# Side-chain requirements of a minibinder against YtnP

The starting design is a helical minibinder of 83 residues, modelled against a loop-rich surface of the putative quorum-quenching lactonase YtnP.

Target sequence: MKQIRIGDITIDAVIEREGPWRRPQDFFPAYDDAVFKHHLKTMEPEVFDATSGLMMITYQTFVVRTPRYTILVDTCTGEDKGHPPPFDFPGKERWRNELFPLGVSFEQIDYVFCTHLHIDHTGWNTTLRDGRWVPTFPNAKYVFHKREYAAWEAEHARGANPPGTVFRDNCLPIVEAGQALLVDDDYALDDTVTLTPTPGHSPCHCCVNIVSKGQRAVVAGDLMHHVIQCREVDWSAKPDWDPKQSAVSRRKFFASVAETDTLILPIHFPAPTVGLIKADGDRFDYRFKRE

Starting binder sequence: MSKEERVKKLAKEFKEVLDAGADEEELEEFLDKKLKEVPDVNYKEFKELLKKFLKEFGVDVDWDEFEEFLDEYMFEYYLERVS

Backbone model:
Amino acid sequence: MKQIRIGDITIDAVIEREGPWRRPQDFFPAYDDAVFKHHLKTMEPEVFDATSGLMMITYQTFVVRTPRYTILVDTCTGEDKGHPPPFDFPGKERWRNELFPLGVSFEQIDYVFCTHLHIDHTGWNTTLRDGRWVPTFPNAKYVFHKREYAAWEAEHARGANPPGTVFRDNCLPIVEAGQALLVDDDYALDDTVTLTPTPGHSPCHCCVNIVSKGQRAVVAGDLMHHVIQCREVDWSAKPDWDPKQSAVSRRKFFASVAETDTLILPIHFPAPTVGLIKADGDRFDYRFKRE
Amino acid sequence: MSKEERVKKLAKEFKEVLDAGADEEELEEFLDKKLKEVPDVNYKEFKELLKKFLKEFGVDVDWDEFEEFLDEYMFEYYLERVS
């Protein structure tokens, strides 16, 4: 993704990994081969690798710079977590190697917004130092929706997590350091950065709204993972917490931004990443913003 | 009990299930029940300790196939919950 500007705000992408990821038939329980092949004829070439038969998925952080703040939205998988394949992929230093040339140090991060508290959105929240997980961003407040946090806290308290617990390593150390900001539905950092709950993929997944000088963008997190979910809104992801609620949230969001100039930044979309939602009868379509 | 001692206990029970002739589905059911007892061990630690103790207990399997089984089980479990 090239840097975009929303009024006085800039947004850059920092990539941890990109490329072929999963078969659509393994990721979407509602997958239908004839439906997918029909849509594939008009999909952009960046979203599907025909040779491998895999969807193209990116792990990335959005760096949002306002006149007042430097903000990260989501923090990928991180290092040293002991994750199983495919989350144990090599070359995670790419994330630092793309962040630091932006002129951004860890100490300069004012806020970290987590759209939700999954493995691939919280990893760089913490760094392993002398056998302990510590906040990667020592001067940041980490914004977690209170219901998202409470749900994963409850799962952790029941011992429901497998070995290598994401919540324990990526979220608890932030709270213990006094750097967590647990927020409600109407949270606004200021007049430029706000949250909207879009539950279903996780207990309280949130989009991050960015507004400046009448220009608008939304960091959509995992509201959708692939452009196919604009055309097939009910094709919820296998990992969705509540797949019916996820589809409701997705349809509501698309209807709210369809045929507007609001730029969409889905966390997992391959470059050029940024796009617009178009209406297509009772369905939607994603149009990448090129150049 | 330490993390290591808890995995060692789990490994002894896992050996008993293997010795009883458990198939993959039965092994997955065992893991579903038992991983709750080691919530503070990460997957890399778990895999390394489990292999270590099963070897100490005299278990003789194709270790590459064993690791593939564990990796696939944990991948599917992780994807359903955390991505």

Helix 4 of the binder supplies most of the interface. Its M74, F75, Y77 and Y78 lie against a surface that includes target prolines P84, P85, P86 and P162, while the terminal S83 hydrogen-bonds through its backbone to target H118 and H201. Binder D40, V41 and K44 add backbone hydrogen bonds to target R168, G164 and G82, respectively.

All structures here are predicted, and every binding outcome is computed from them rather than measured. Each mutant is compared with the parent sequence, meaning the best design up to that point.

## 1. S83→E

Upon the S83→E edit, the complex with the target is predicted to form more readily. Serine rests against target F87, whereas glutamate hydrogen-bonds to target W21 and Y59 and forms a salt bridge with R22. Its backbone now bonds to target D120, H201 and H225. The longer, charged side chain probably helps by reaching partners that serine cannot. E83 enters the parent sequence.

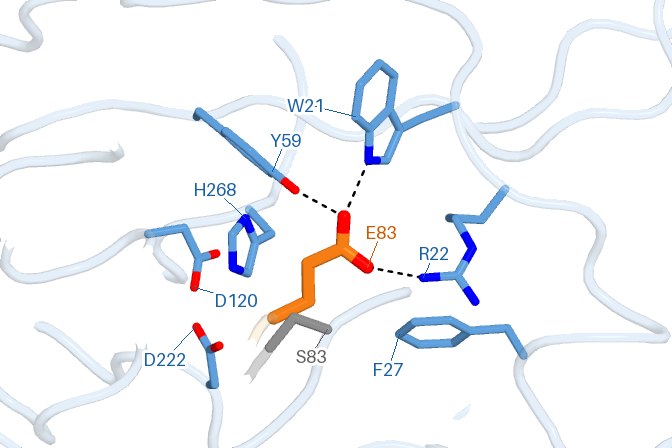
S83→E, with the old side chain in gray, the new one in orange, and target residues including W21, R22 and Y59 in blue. The close-ups each come from a single predicted structure, whose polar contacts are dashed; some don't hold up in repeat predictions, and the text doesn't count them.

## 2. E76→Y

As a result of E76→Y, predicted affinity is neither gained nor lost. This helix 4 glutamate has no persistent target contact in the parent sequence, and tyrosine only grazes target K238, so the ring appears to find little surface to bury. E76 is retained.

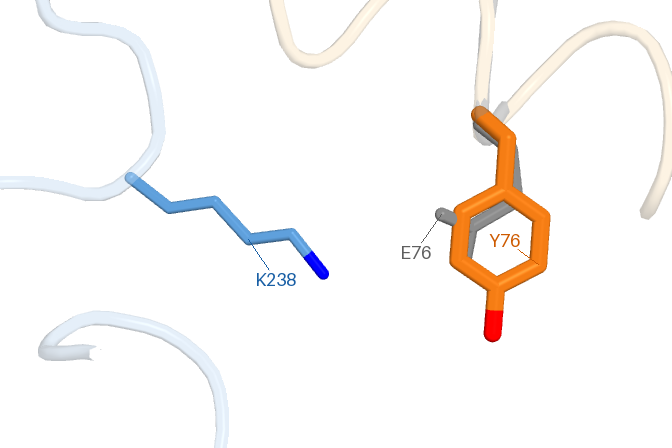
E76→Y beside target K238.

## 3. R81→Q

One would expect the R81→Q mutant to bind just as tightly as the parent sequence. On helix 4, glutamine gives up arginine's salt bridge with target E155, but keeps the backbone hydrogen bond to I119 and the packing against W152. The salt bridge therefore seems dispensable here. The edit is not adopted.

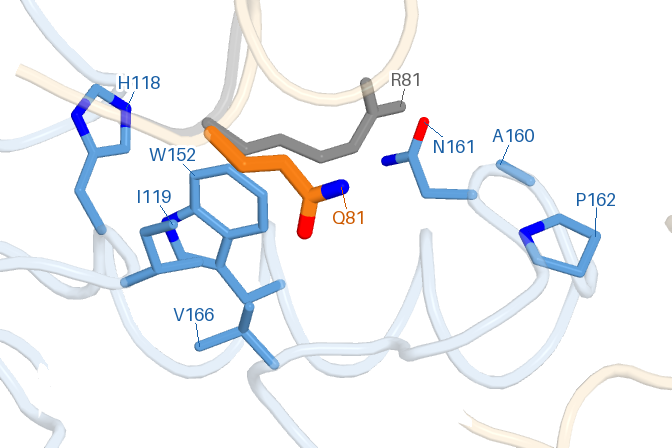
R81→Q near target I119, W152 and N161.

## 4. L79→F

With L79→F, the modelled complex forms as readily as before. Leucine, on helix 4, touches target K238, whereas phenylalanine lies among target H83, P84, F87, I119 and V166. Binder E80 gains salt bridges with target R22 and K238, but binder Y77 loses its hydrogen bonds to the target backbone at A160 and N161. These changes may offset one another, and L79 stays.

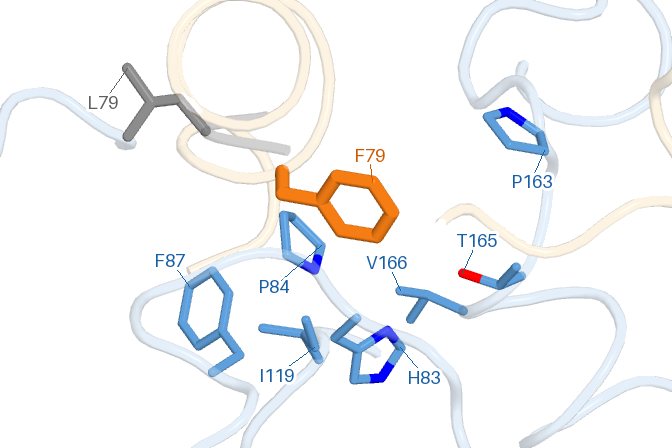
L79→F near target H83, P84, F87 and I119, with the old binder laid onto the new pose.

## 5. V38→S and Y78→T

As a result of V38→S and Y78→T, predicted affinity is lost. Binder Y78 hydrogen-bonds to target H83 and packs against H83, P84, F87 and I119. The smaller threonine reaches P163 and the P85 backbone but relinquishes H83 and I119. In the loop after helix 2, binder S38 gains a backbone hydrogen bond with target G159. Removal of the aromatic ring is the likelier cause, although the edits are not tested separately. Neither is kept.

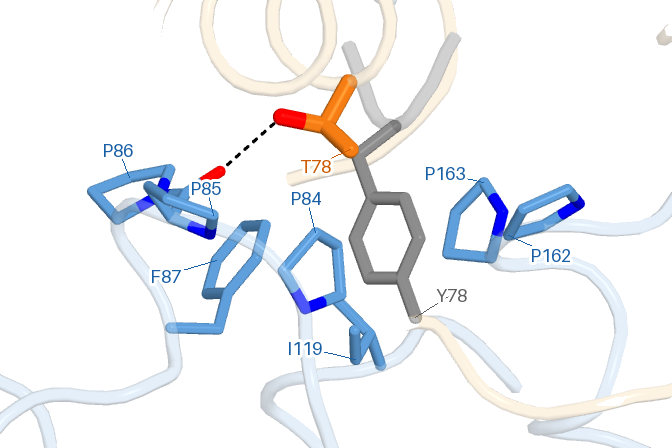
Y78→T near target P84, P85, F87 and I119.

## 6. V17→L and E83→W

One would expect the mutant carrying V17→L and E83→W to bind more tightly than the parent sequence. Position 17, on helix 1, makes no lasting target contact with either side chain. At the terminus, tryptophan forgoes the salt bridge with target R22 but fills a pocket lined by W21, F27, Y59, F87, I119, H225, P239 and H268, hydrogen-bonding to Y59 and D120. An indole plausibly suits this site because it combines a broad aromatic face with a polar NH. Both edits are carried forward, though this comparison alone cannot divide the credit.

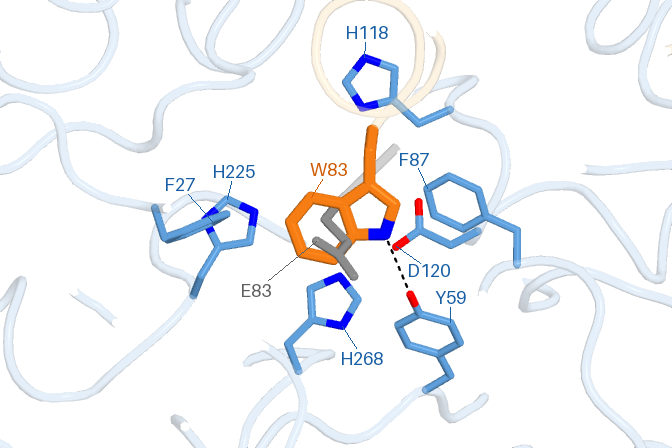
E83→W among target F27, Y59, F87, D120 and H225.

## 7. W83→Q

Upon the W83→Q edit, the complex is predicted to form far less readily. Glutamine preserves the hydrogen bonds to target Y59, H118 and H201, but packs only against F87 and P239 and loses the bond to D120. The remaining polar contacts apparently cannot substitute for a filled pocket. W83 is retained.

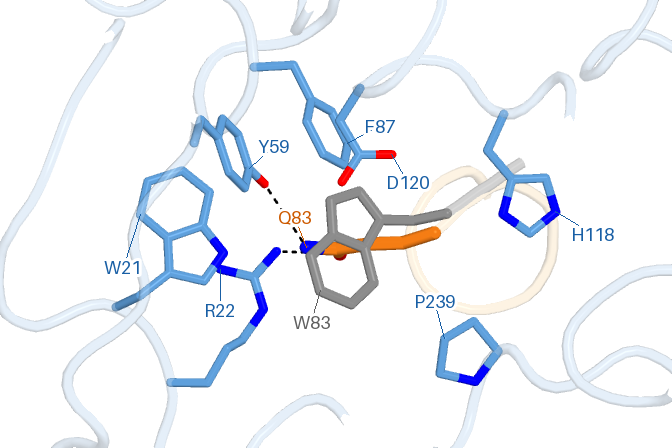
W83→Q near target Y59, F87, H118 and P239.

## 8. V41→I and W83→E

Together, V41→I and W83→E lower the computed affinity. In the binder loop, V41 makes a backbone hydrogen bond to target N161, whereas isoleucine merely brushes P163, G164 and R168. Glutamate recovers the salt bridge with target R22 at the expense of most of the pocket packing, and the binder shifts on the target. Either edit could contribute, and neither is adopted.

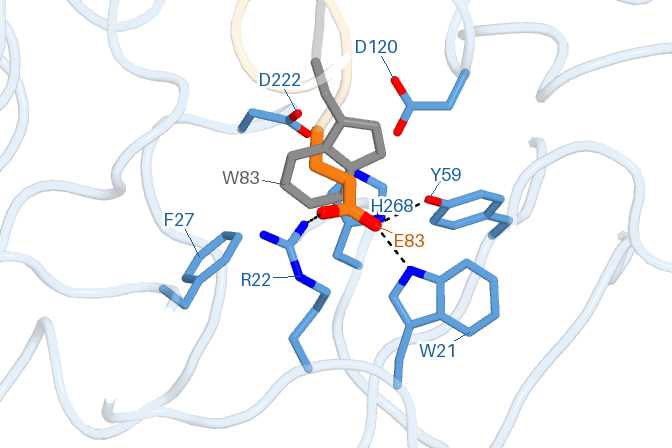
W83→E near target W21, R22 and Y59.

## 9. L79→S and R81→E

The mutant with L79→S and R81→E is expected to bind much more weakly. In the current parent sequence, L79 packs against target W21, R22 and P239, and serine replaces this with a hydrogen bond to R22. Binder R81 rests on target P162, while glutamate finds no stable partner. Lost packing along helix 4 may explain the decline, but the share of each edit is unknown. Both are discarded.

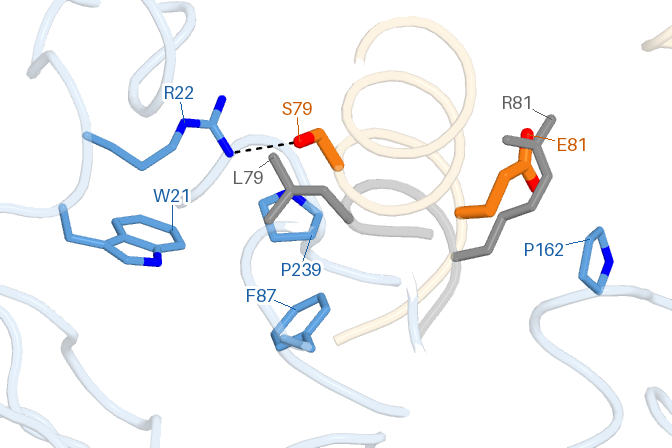
L79→S and R81→E with target W21, R22, P162 and P239.

## 10. L79→I

Upon the L79→I edit, the modelled complex forms less readily. Isoleucine keeps contact with target R22 but not with W21 or P239. Since it is as large as leucine and similarly nonpolar, shape seems to matter: branching next to the backbone may limit its reach. Phenylalanine, tolerated in an earlier parent sequence, has no such branch. L79 remains.

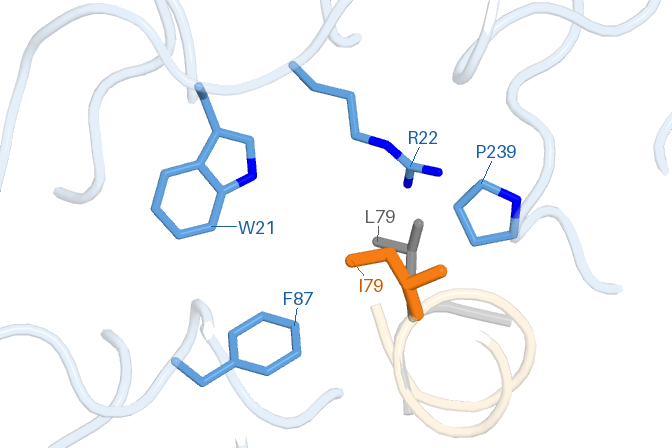
L79→I beside target W21, R22, F87 and P239.

## 11. L35→A

As a result of L35→A, much predicted affinity is lost. This helix 2 position has no consistent target contact in either the parent sequence or the mutant, so direct contacts do not explain the result. However, binder V38, P39 and V41 lose their backbone hydrogen bonds to target N161, suggesting that leucine helps hold the following loop in place. L35 is kept.

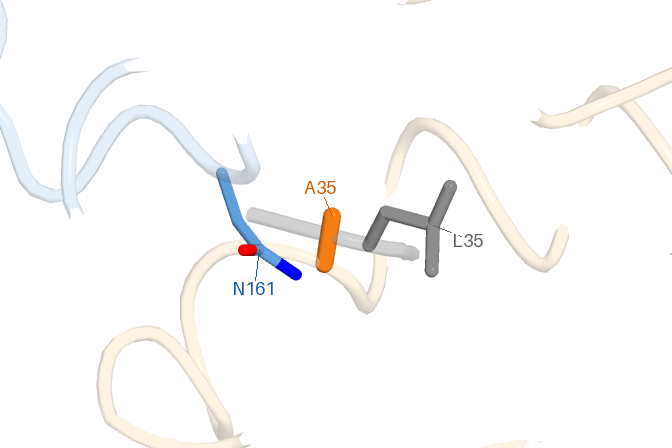
L35→A, shown with target N161.

## 12. M74→Q

One would expect the M74→Q mutant to bind far more weakly than the parent sequence. Like methionine, glutamine packs from helix 4 against target P84, and it also touches P163, so the position itself loses no contact. A polar amide may be poorly accommodated between proline rings, and binder V38 and P39 also lose their bonds to target N161. M74 stays.

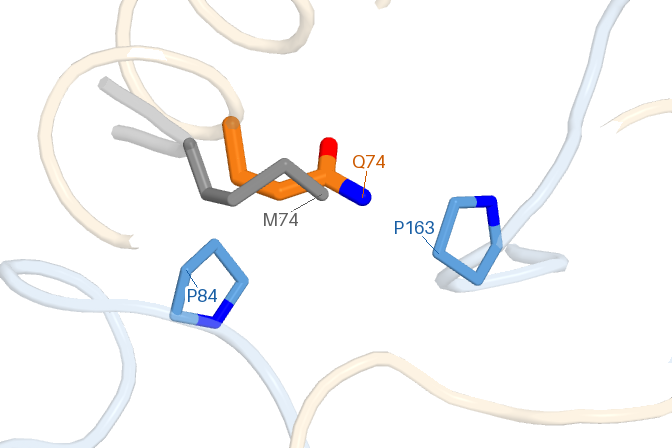
M74→Q with target P84 and P163.

## 13. W83→E

With W83→E alone, the complex is predicted to form less readily. Glutamate again engages target W21, R22 and Y59 but gives up the wider packing against F27, F87, I119 and their neighbours. Because L17 is present on both sides of this comparison, it isolates the advantage of tryptophan. The penalty is smaller than for glutamine, perhaps because the salt bridge partly compensates. The parent sequence is unchanged.

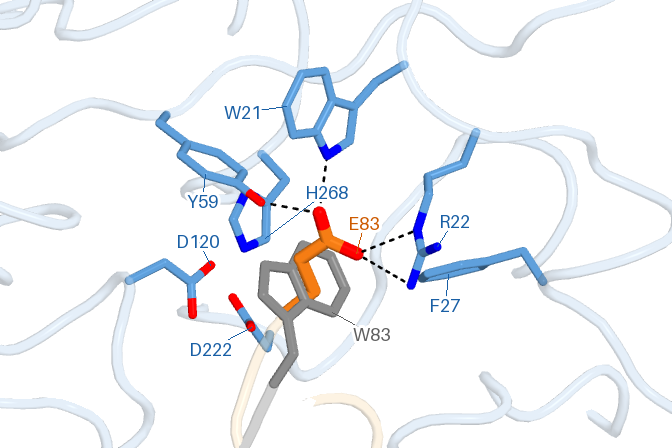
W83→E among target W21, R22, F27 and Y59.

## 14. Y43→F

The Y43→F edit reduces the computed affinity. On helix 3, both residues pack against target H83 and P84 and share a backbone hydrogen bond with G82, so their own contacts leave the difference unexplained. The bonds from binder V38, P39 and V41 to target N161 disappear, which may mean that the hydroxyl supports the loop indirectly. Y43 is retained.

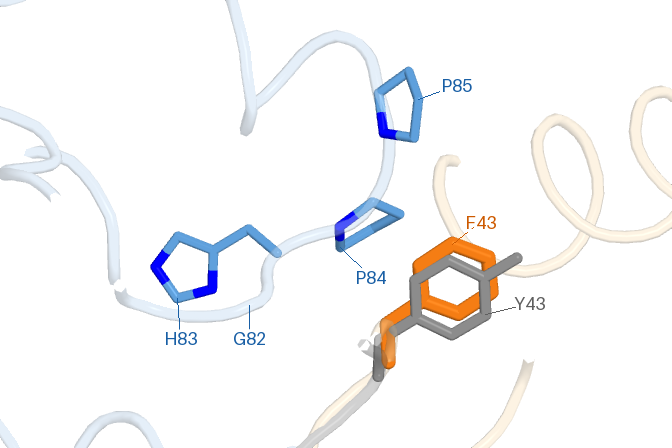
Y43→F beside target G82, H83 and P84.

## The resulting design and what the target favors

The best design is mutant 6, which differs from the start by V17→L and S83→W. It is predicted to bind far better than the starting design, and its interface is modelled with confidence.

Final binder sequence: MSKEERVKKLAKEFKELLDAGADEEELEEFLDKKLKEVPDVNYKEFKELLKKFLKEFGVDVDWDEFEEFLDEYMFEYYLERVW

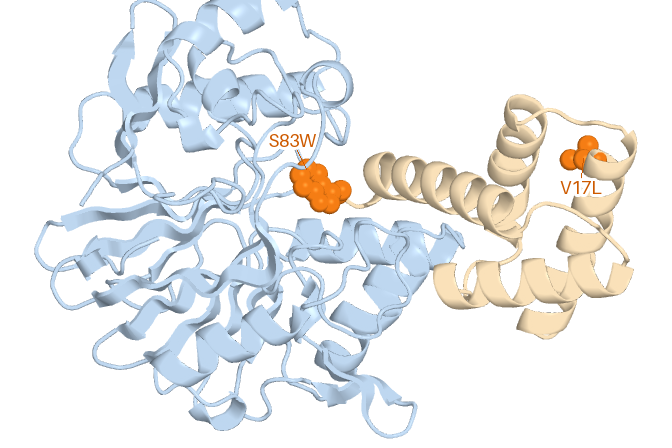
The whole final complex, with the target in pale blue, the binder in pale orange, and side chains that differ from the start as orange spheres.

The predictions favor tryptophan at binder position 83, where it fills an aromatic pocket and hydrogen-bonds to target Y59 and D120. Along helix 4, they favor methionine at 74 against target P84, leucine at 79 against W21, R22 and P239, and probably tyrosine at 78, although that evidence comes from paired edits. They also favor leucine at 35 and tyrosine at 43, which may position the binder loop that meets target N161. Positions 76 and 81 accepted tyrosine and glutamine, respectively, in an earlier parent sequence, without predicted benefit.

By the same predictions, the changes to avoid are smaller polar residues at 83, a polar amide at 74, isoleucine at 79, and serine at 79 combined with glutamate at 81. Trimming L35 or Y43 is also unfavorable, even though neither position loses a direct contact with the target.